The target is a lipocalin-like domain-containing protein from Bacteroidota, possibly a single domain of it: MTSLSASGATTTVTSGTWKITLYDDSGNNETSDYTSYSFKFEDDGTLKATSGGTTHLGTWSISDDDDSPEDIDLNIFFAAPEKLEELTDDWDILEYTSSQIRLRDVSGGSGETDLLTFELI

The starting binder is a nanobody: QVQLQESGGGLVQSGGSLRLSCAASRNDQQLKSAGWYRQAPGNQRELVASIPLYATALYVDSVKGRFTISRDIAENTVYLQMNSLNPEDTAVYYCKGYSKRGKRADVYWGKGTQVTVSS

Computed backbone of the complex, before any changes:
Amino acid sequence: MTSLSASGATTTVTSGTWKITLYDDSGNNETSDYTSYSFKFEDDGTLKATSGGTTHLGTWSISDDDDSPEDIDLNIFFAAPEKLEELTDDWDILEYTSSQIRLRDVSGGSGETDLLTFELI
Amino acid sequence: QVQLQESGGGLVQSGGSLRLSCAASRNDQQLKSAGWYRQAPGNQRELVASIPLYATALYVDSVKGRFTISRDIAENTVYLQMNSLNPEDTAVYYCKGYSKRGKRADVYWGKGTQVTVSS
């Protein structure tokens, strides 16, 4: 029985370098678009996505929800390129382990569900 | 179709300040992220600053400490406060908005507003 916490999630995401092993965009599995990227969540809130010799900068943060204290979000932002921009969201953390982070987002209005999973490299 | 409406550009002397505003034409359309880009003559359009709903704003190094991006979520408006302007900041400044509904992503651009910084 391990409860989610903002500090635990922060320790987990900053512990190493991650790859995307699932991106399901409203029922469309787009994981193959991300197989070349590695992700590093830096302590200062910088998020680096590296593919080949190129690094794209974004930001990240972890927040908790006062109304639902077990709802911990991993907030991800990239301004470019388009495929990284698509990852921009306040992702609900479903679970994390030392090697896996499972995320979900439910779109407002439509109710559609996106899934995003990182695994430690 | 949603239009982004920019305002606040103009001519300013070096060291001066300007505040750009960008509002969506419909207040009921919420952008997942919004930002400012600029294009000087002969150059590619480049990111200046961008801000999502949920995370920290992103700035290019050349404007850090001088420019501040912010949003008024209720008014669906994004602002760029530009301080300590220098002639290298002269450009057309474009607002960009990004939204996504299910599998469809929509990118919106404003028409641009000229910022001219005189020496």

The site combines an aromatic side chain, target F77, with acidic residues including D25, E85, E86, D89 and D90. The binder's CDR1 and CDR2 loops gather around F77, while CDR3 faces acids. Numbering is sequential along each chain. Every structure and binding effect described here is computed, not measured. Each round mutates the parent sequence, the best binder so far.

## Round 1: S33V and V107H

In CDR1, S33 rests on target F77; in CDR3, V107 has no lasting contact. What do S33V and V107H do?

Prediction: The modelled interface improves greatly, and both mutations are kept. V33 packs against target F77, E85 and T88, while H107 meets E82 and hydrogen-bonds to E85 and E86. Added packing and polar partners for the acids probably outweigh the backbone hydrogen bonds that CDR2 loses.

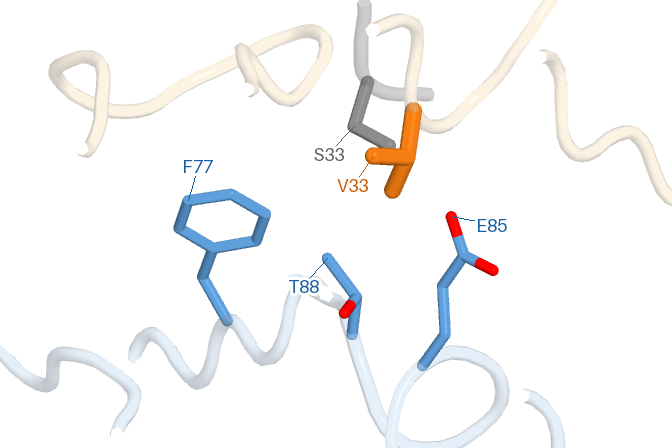
S33V is shown with the old side chain gray, the new one orange, and target F77, E85 and T88 blue. These views use one predicted model apiece and draw its polar contacts as dashes; the description keeps to bonds found in a majority of the models.

## Round 2: S50D and Y54F

In CDR2, S50 lies against target A79, and Y54 grazes D90. How do S50D and Y54F fare?

Prediction: The modelled interface deteriorates sharply, with no reliable pose, so the parent sequence stays. Burying a charge near nonpolar target residues may be costly.

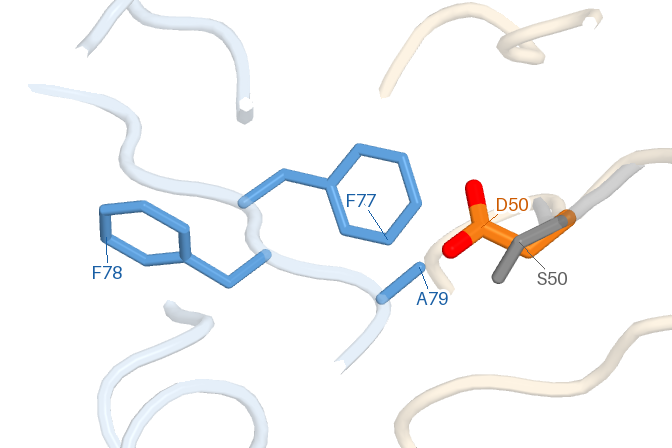
S50D is overlaid on the earlier pose beside target F77, F78 and A79.

## Round 3: Y54R and K103G

Binder Y54 skims target D90, and K103 in CDR3 contacts target S26. What follows from Y54R and K103G?

Prediction: The modelled interface improves, and both mutations carry forward. R54 forms a salt bridge with target D90, a plausible source of the gain. G103 only brushes target D25, S26 and E112, though its flexibility may help.

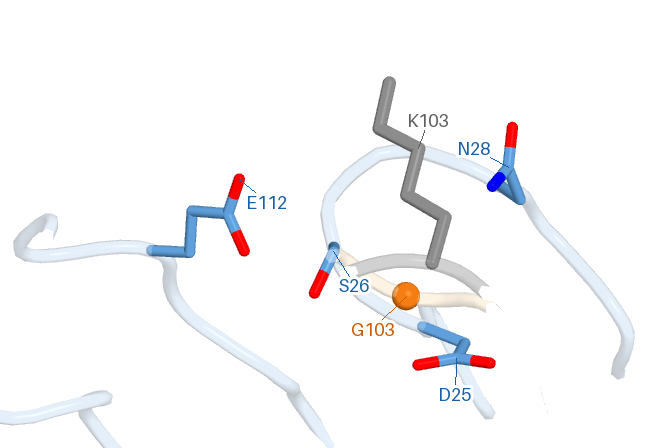
K103G appears with target D25, S26 and E112.

## Round 4: G102Y and A105H

In CDR3, G102 lightly touches target E112, and A105 sits against E86. Do G102Y and A105H matter?

Prediction: The modelled interface holds about level, and neither is kept. Y102 packs against target S110 and E112, and H105 hydrogen-bonds to D25 and E30. These added contacts do not explain the lack of gain.

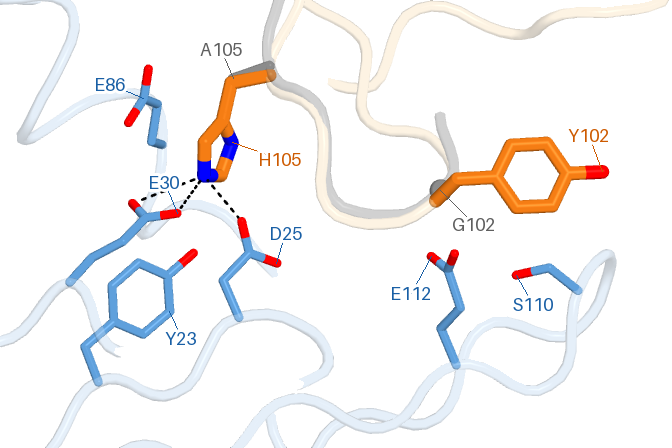
A105H and G102Y are shown with target D25, E30, E86, S110 and E112.

## Round 5: V33F and I51S

Binder V33 nestles among target F77, E85 and T88, while I51 in CDR2 hardly reaches F77. What happens with V33F and I51S?

Prediction: No dependable pose emerges, and the modelled interface deteriorates severely. Both are dropped. Phenylalanine may crowd the space valine fills, or serine may remove hydrophobic support from CDR2.

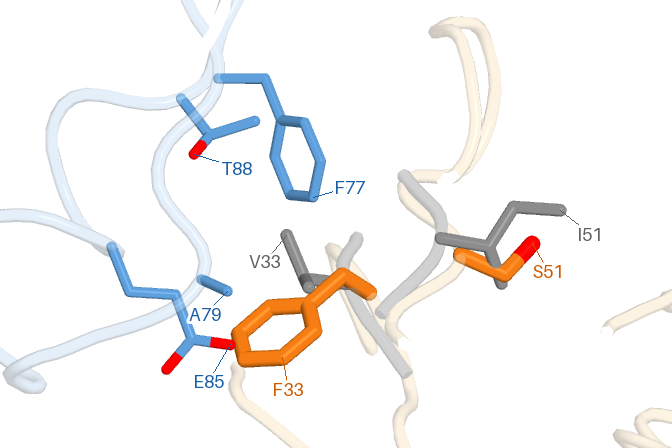
V33F and I51S are superimposed on the earlier pose near target F77, E85 and T88.

## Round 6: Y98L and H107Y

In CDR3, Y98 lies against target E85 and E86, while H107 touches E82 and hydrogen-bonds to E86. What do Y98L and H107Y bring?

Prediction: The modelled interface deteriorates greatly, so both are discarded. L98 retains only target E85, and Y107 engages only E82. Binder K100 also loses its salt bridges to target D25 and D114, suggesting a poorer match to the acidic surface.

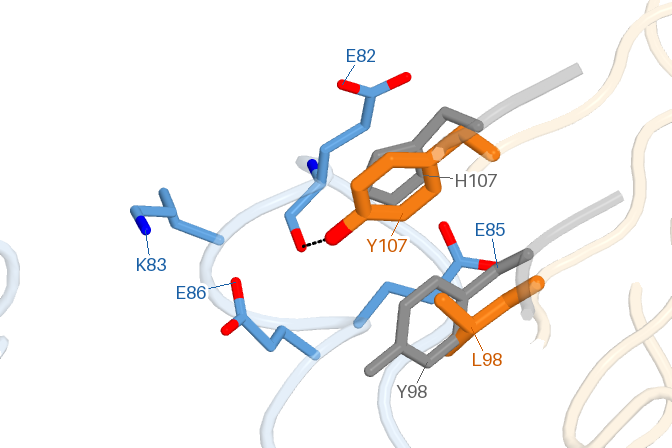
H107Y and Y98L appear beside target E82, E85 and E86.

## Round 7: K32S and Y98L

In CDR1, K32 forms a salt bridge with target D89 and hydrogen-bonds to the T88 backbone. Binder Y98 contacts target E85 and E86. How does K32S fare with Y98L?

Prediction: The modelled interface deteriorates, and the parent sequence stands. L98 keeps both neighbours, but S32 loses steady contact, and K100 trades target D25 and D114 for D89. Removing a positive charge probably contributes.

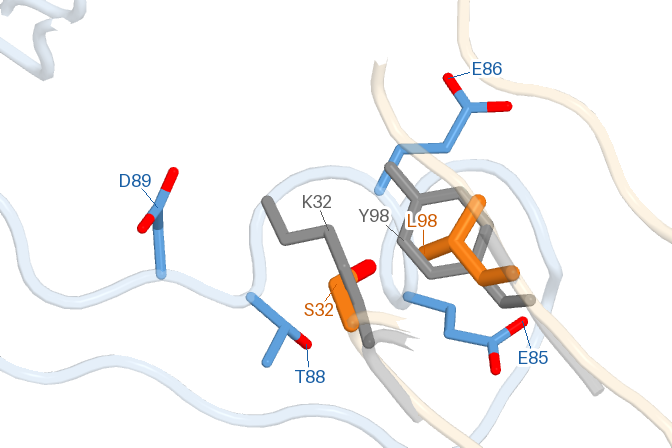
Y98L and K32S are drawn with target E85, E86, T88 and D89.

## Round 8: L58Y and H107G

In CDR2, L58 covers target G58, T59 and F77; binder H107 engages target E82 and E86. What results from L58Y and H107G?

Prediction: The modelled interface deteriorates steeply, leaving the pose uncertain, and neither is retained. Glycine cannot replace histidine's side-chain hydrogen bonding, and tyrosine may be too bulky; either could be responsible.

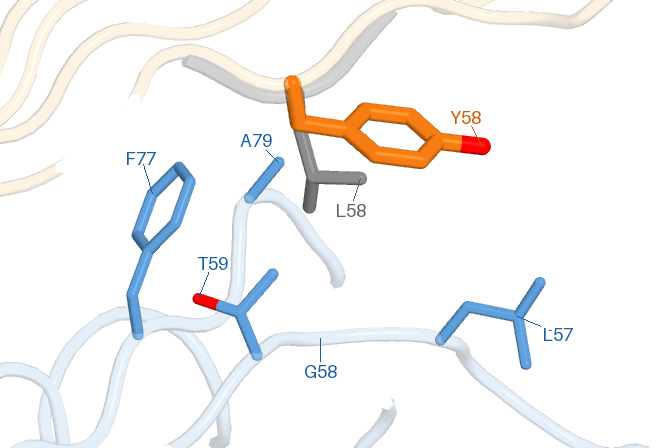
L58Y is laid onto the earlier pose beside target G58, T59 and F77.

## Round 9: I51F and G102Y

Binder I51 and G102 make only glancing contact with target F77 and E112, respectively. What about I51F with G102Y?

Prediction: Both are rejected, as the modelled interface deteriorates greatly and no trustworthy pose remains. Since G102Y is tolerated in round 4, suspicion falls on I51F, which may distort CDR2.

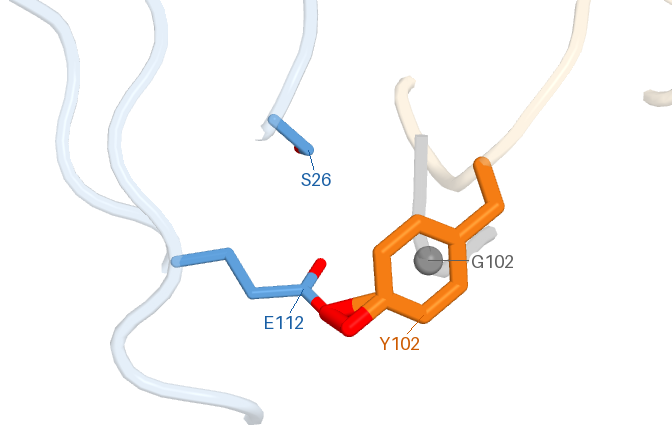
G102Y is shown near target S26 and E112.

## Round 10: T56D and L58P

In CDR2, T56 grazes target F77, and L58 rests on G58, T59 and F77. Where do T56D and L58P lead?

Prediction: The modelled interface fares about the same, leaving the parent sequence in place. D56 makes no stable contact, and P58 keeps only target T59. The contacts do not explain this tolerance.

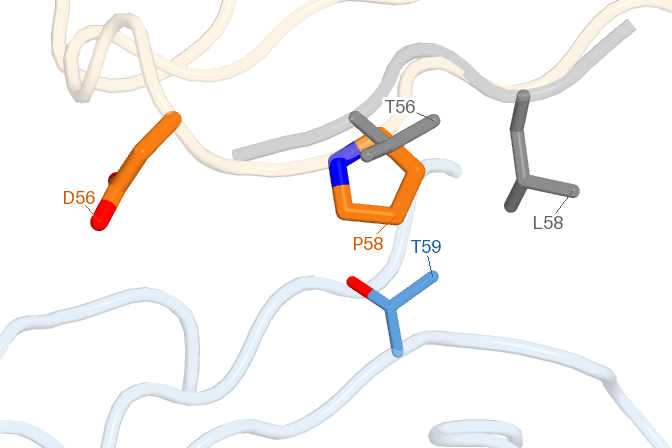
L58P and T56D appear by target T59, with the old binder overlaid on the new pose.

## Round 11: S50R and R54F

Binder S50 touches target A79, and R54 pairs with target D90. What is the effect of S50R and R54F?

Prediction: The modelled interface deteriorates sharply, and neither carries forward. R50 forms a salt bridge with target E85, while F54 packs broadly but gives up the D90 bridge. Binder framework residue Y37 loses its hydrogen bond to the target A79 backbone, hinting that R50 crowds this area.

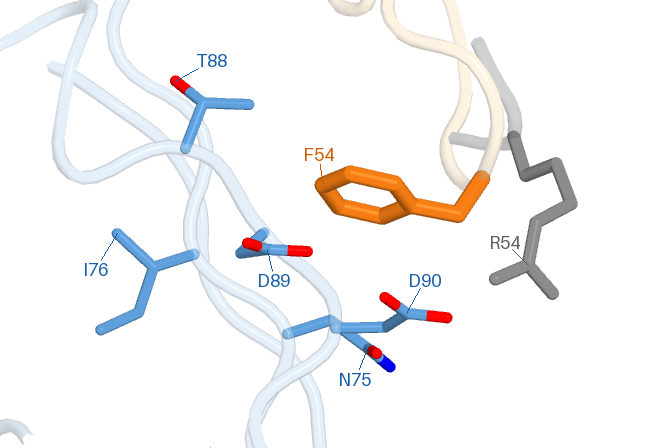
R54F is drawn among target N75, I76, T88, D89 and D90.

## Round 12: K32T and S50L

Binder K32 holds target T88 and D89, while S50 meets target A79. How do K32T and S50L perform?

Prediction: The modelled interface deteriorates severely, and both are set aside. In an altered pose, T32 has no lasting contact, and L50 lies on target G58, T59 and F77. Lost charge and added bulk may both contribute.

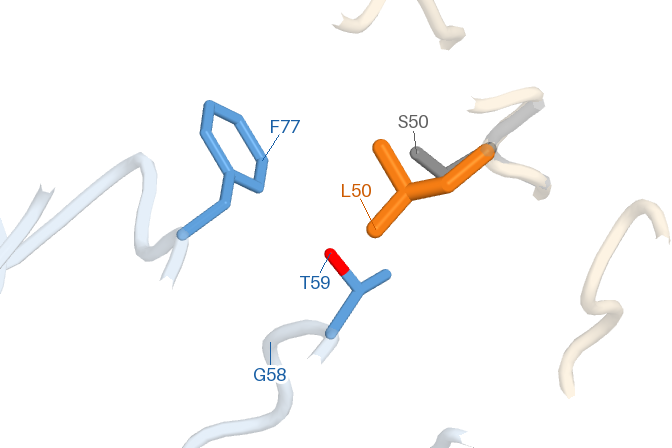
S50L appears with target G58, T59 and F77, with the old binder laid onto the new pose.

## Round 13: P52N and G102Y

In CDR2, P52 leans on target F77; binder G102 just reaches target E112. What do P52N and G102Y change?

Prediction: The modelled interface improves, and both join the parent sequence. Their own contacts hardly change, but binder R54 now packs against target N75, and binder T56 against target T59 and F77. Replacing rigid proline may let CDR2 settle closer, although neither mutation is tested alone.

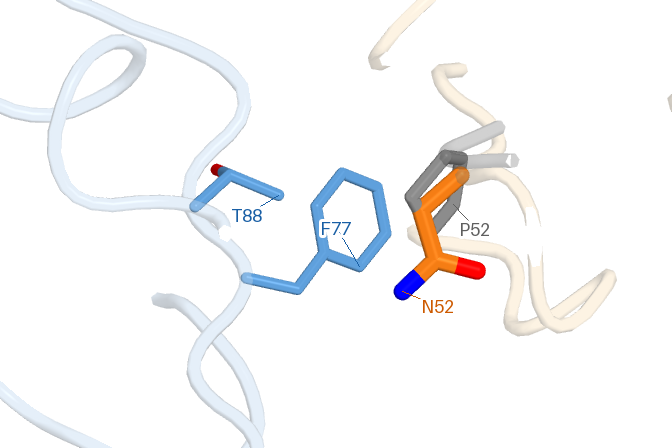
P52N is shown beside target F77 and T88.

## Round 14: N52R and H107R

Binder N52 contacts target F77, while H107 touches target E82 and hydrogen-bonds to E85 and E86. What comes of N52R and H107R?

Prediction: The modelled interface deteriorates greatly, so neither stays. R52 gains a salt bridge to target D90, and R107 to E82 and E85. However, binder Y37 and L47 lose target A79, suggesting that the long side chains disturb the fit.

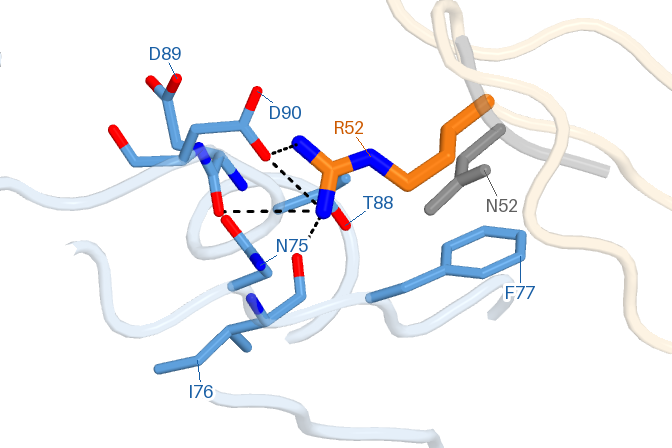
N52R is drawn with target I76, F77, D89 and D90.

## Round 15: V33L and G103K

Binder V33 sits among target F77, E85 and T88, and the G103 backbone hydrogen-bonds to target E112. How do V33L and G103K compare?

Prediction: Both are dropped because the modelled interface deteriorates steeply. L33 keeps the same neighbours, K103 exchanges target E112 for S26, and binder Y37 loses its bond to target A79. Either position may lack room for a larger residue.

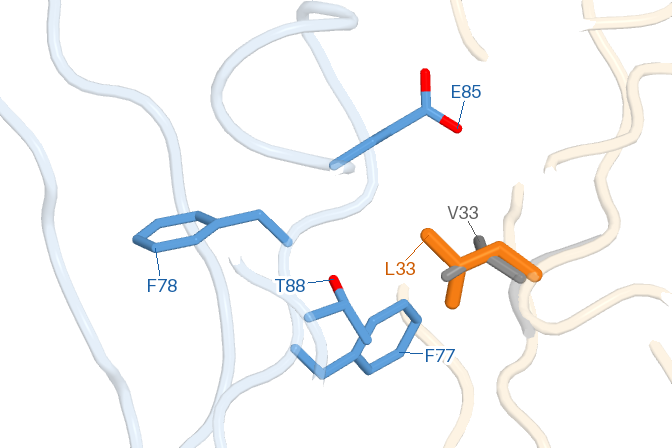
V33L appears among target F77, E85 and T88.

## Round 16: N52E and L58E

Binder N52 and L58 both touch target F77, with L58 also covering G58 and T59. What do N52E and L58E produce?

Prediction: The modelled interface deteriorates, and the parent sequence remains. Both glutamates contact target F77, but E52 lies near negatively charged D90, and E58 loses G58 and T59. Repulsion is a likely factor, since reduced packing at binder position 58 is tolerated in round 10.

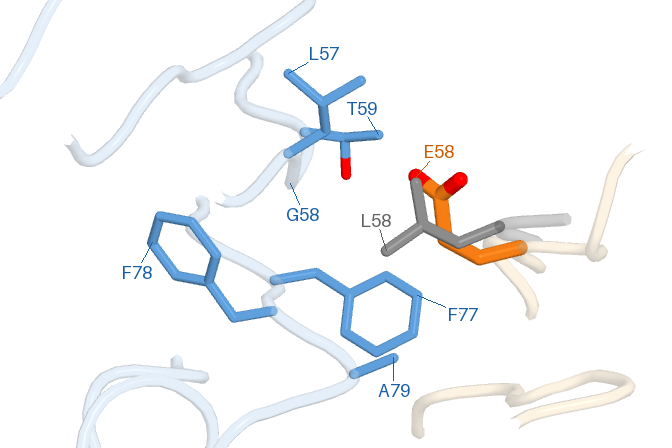
L58E is shown with target G58, T59 and F77.

## What the predictions favor

The best design combines S33V, P52N, Y54R, G102Y, K103G and V107H, and its confidently modelled interface is far better than the starting one: QVQLQESGGGLVQSGGSLRLSCAASRNDQQLKVAGWYRQAPGNQRELVASINLRATALYVDSVKGRFTISRDIAENTVYLQMNSLNPEDTAVYYCKGYSKRYGRADHYWGKGTQVTVSS

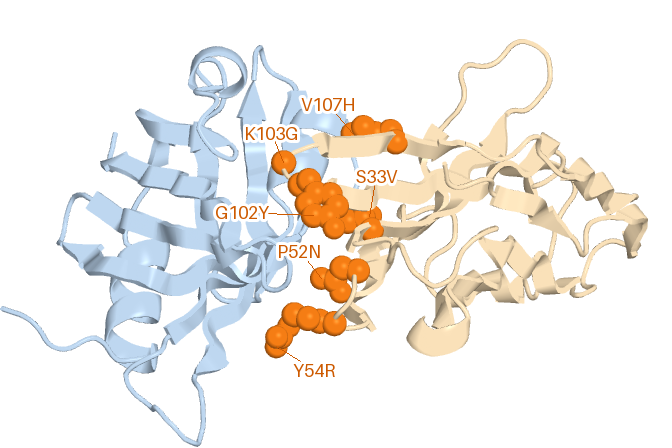
The final complex shows the target pale blue, the binder pale orange and the mutated side chains as orange spheres.

The predictions favor modest side chains around target F77 and A79: valine at binder position 33, serine at 50 and asparagine at 52, supported by framework Y37 and L47. Around this patch, they favor well-placed partners for the acids. Binder K32 pairs with target D89, R54 with D90, K96 with E82 and E85, and K100 with D25 and D114. Binder Y98 packs against target E85 and E86, H107 hydrogen-bonds to both, and G103 offers its backbone to E112.

Because the mutations come in pairs, individual preferences remain inferences. Still, the predictions argue against enlarging binder positions 33 and 50, replacing K32, I51, Y98 or H107, or placing an acid near target D90. Even added salt bridges appear to be a poor trade when they disturb the fit around target F77 and A79.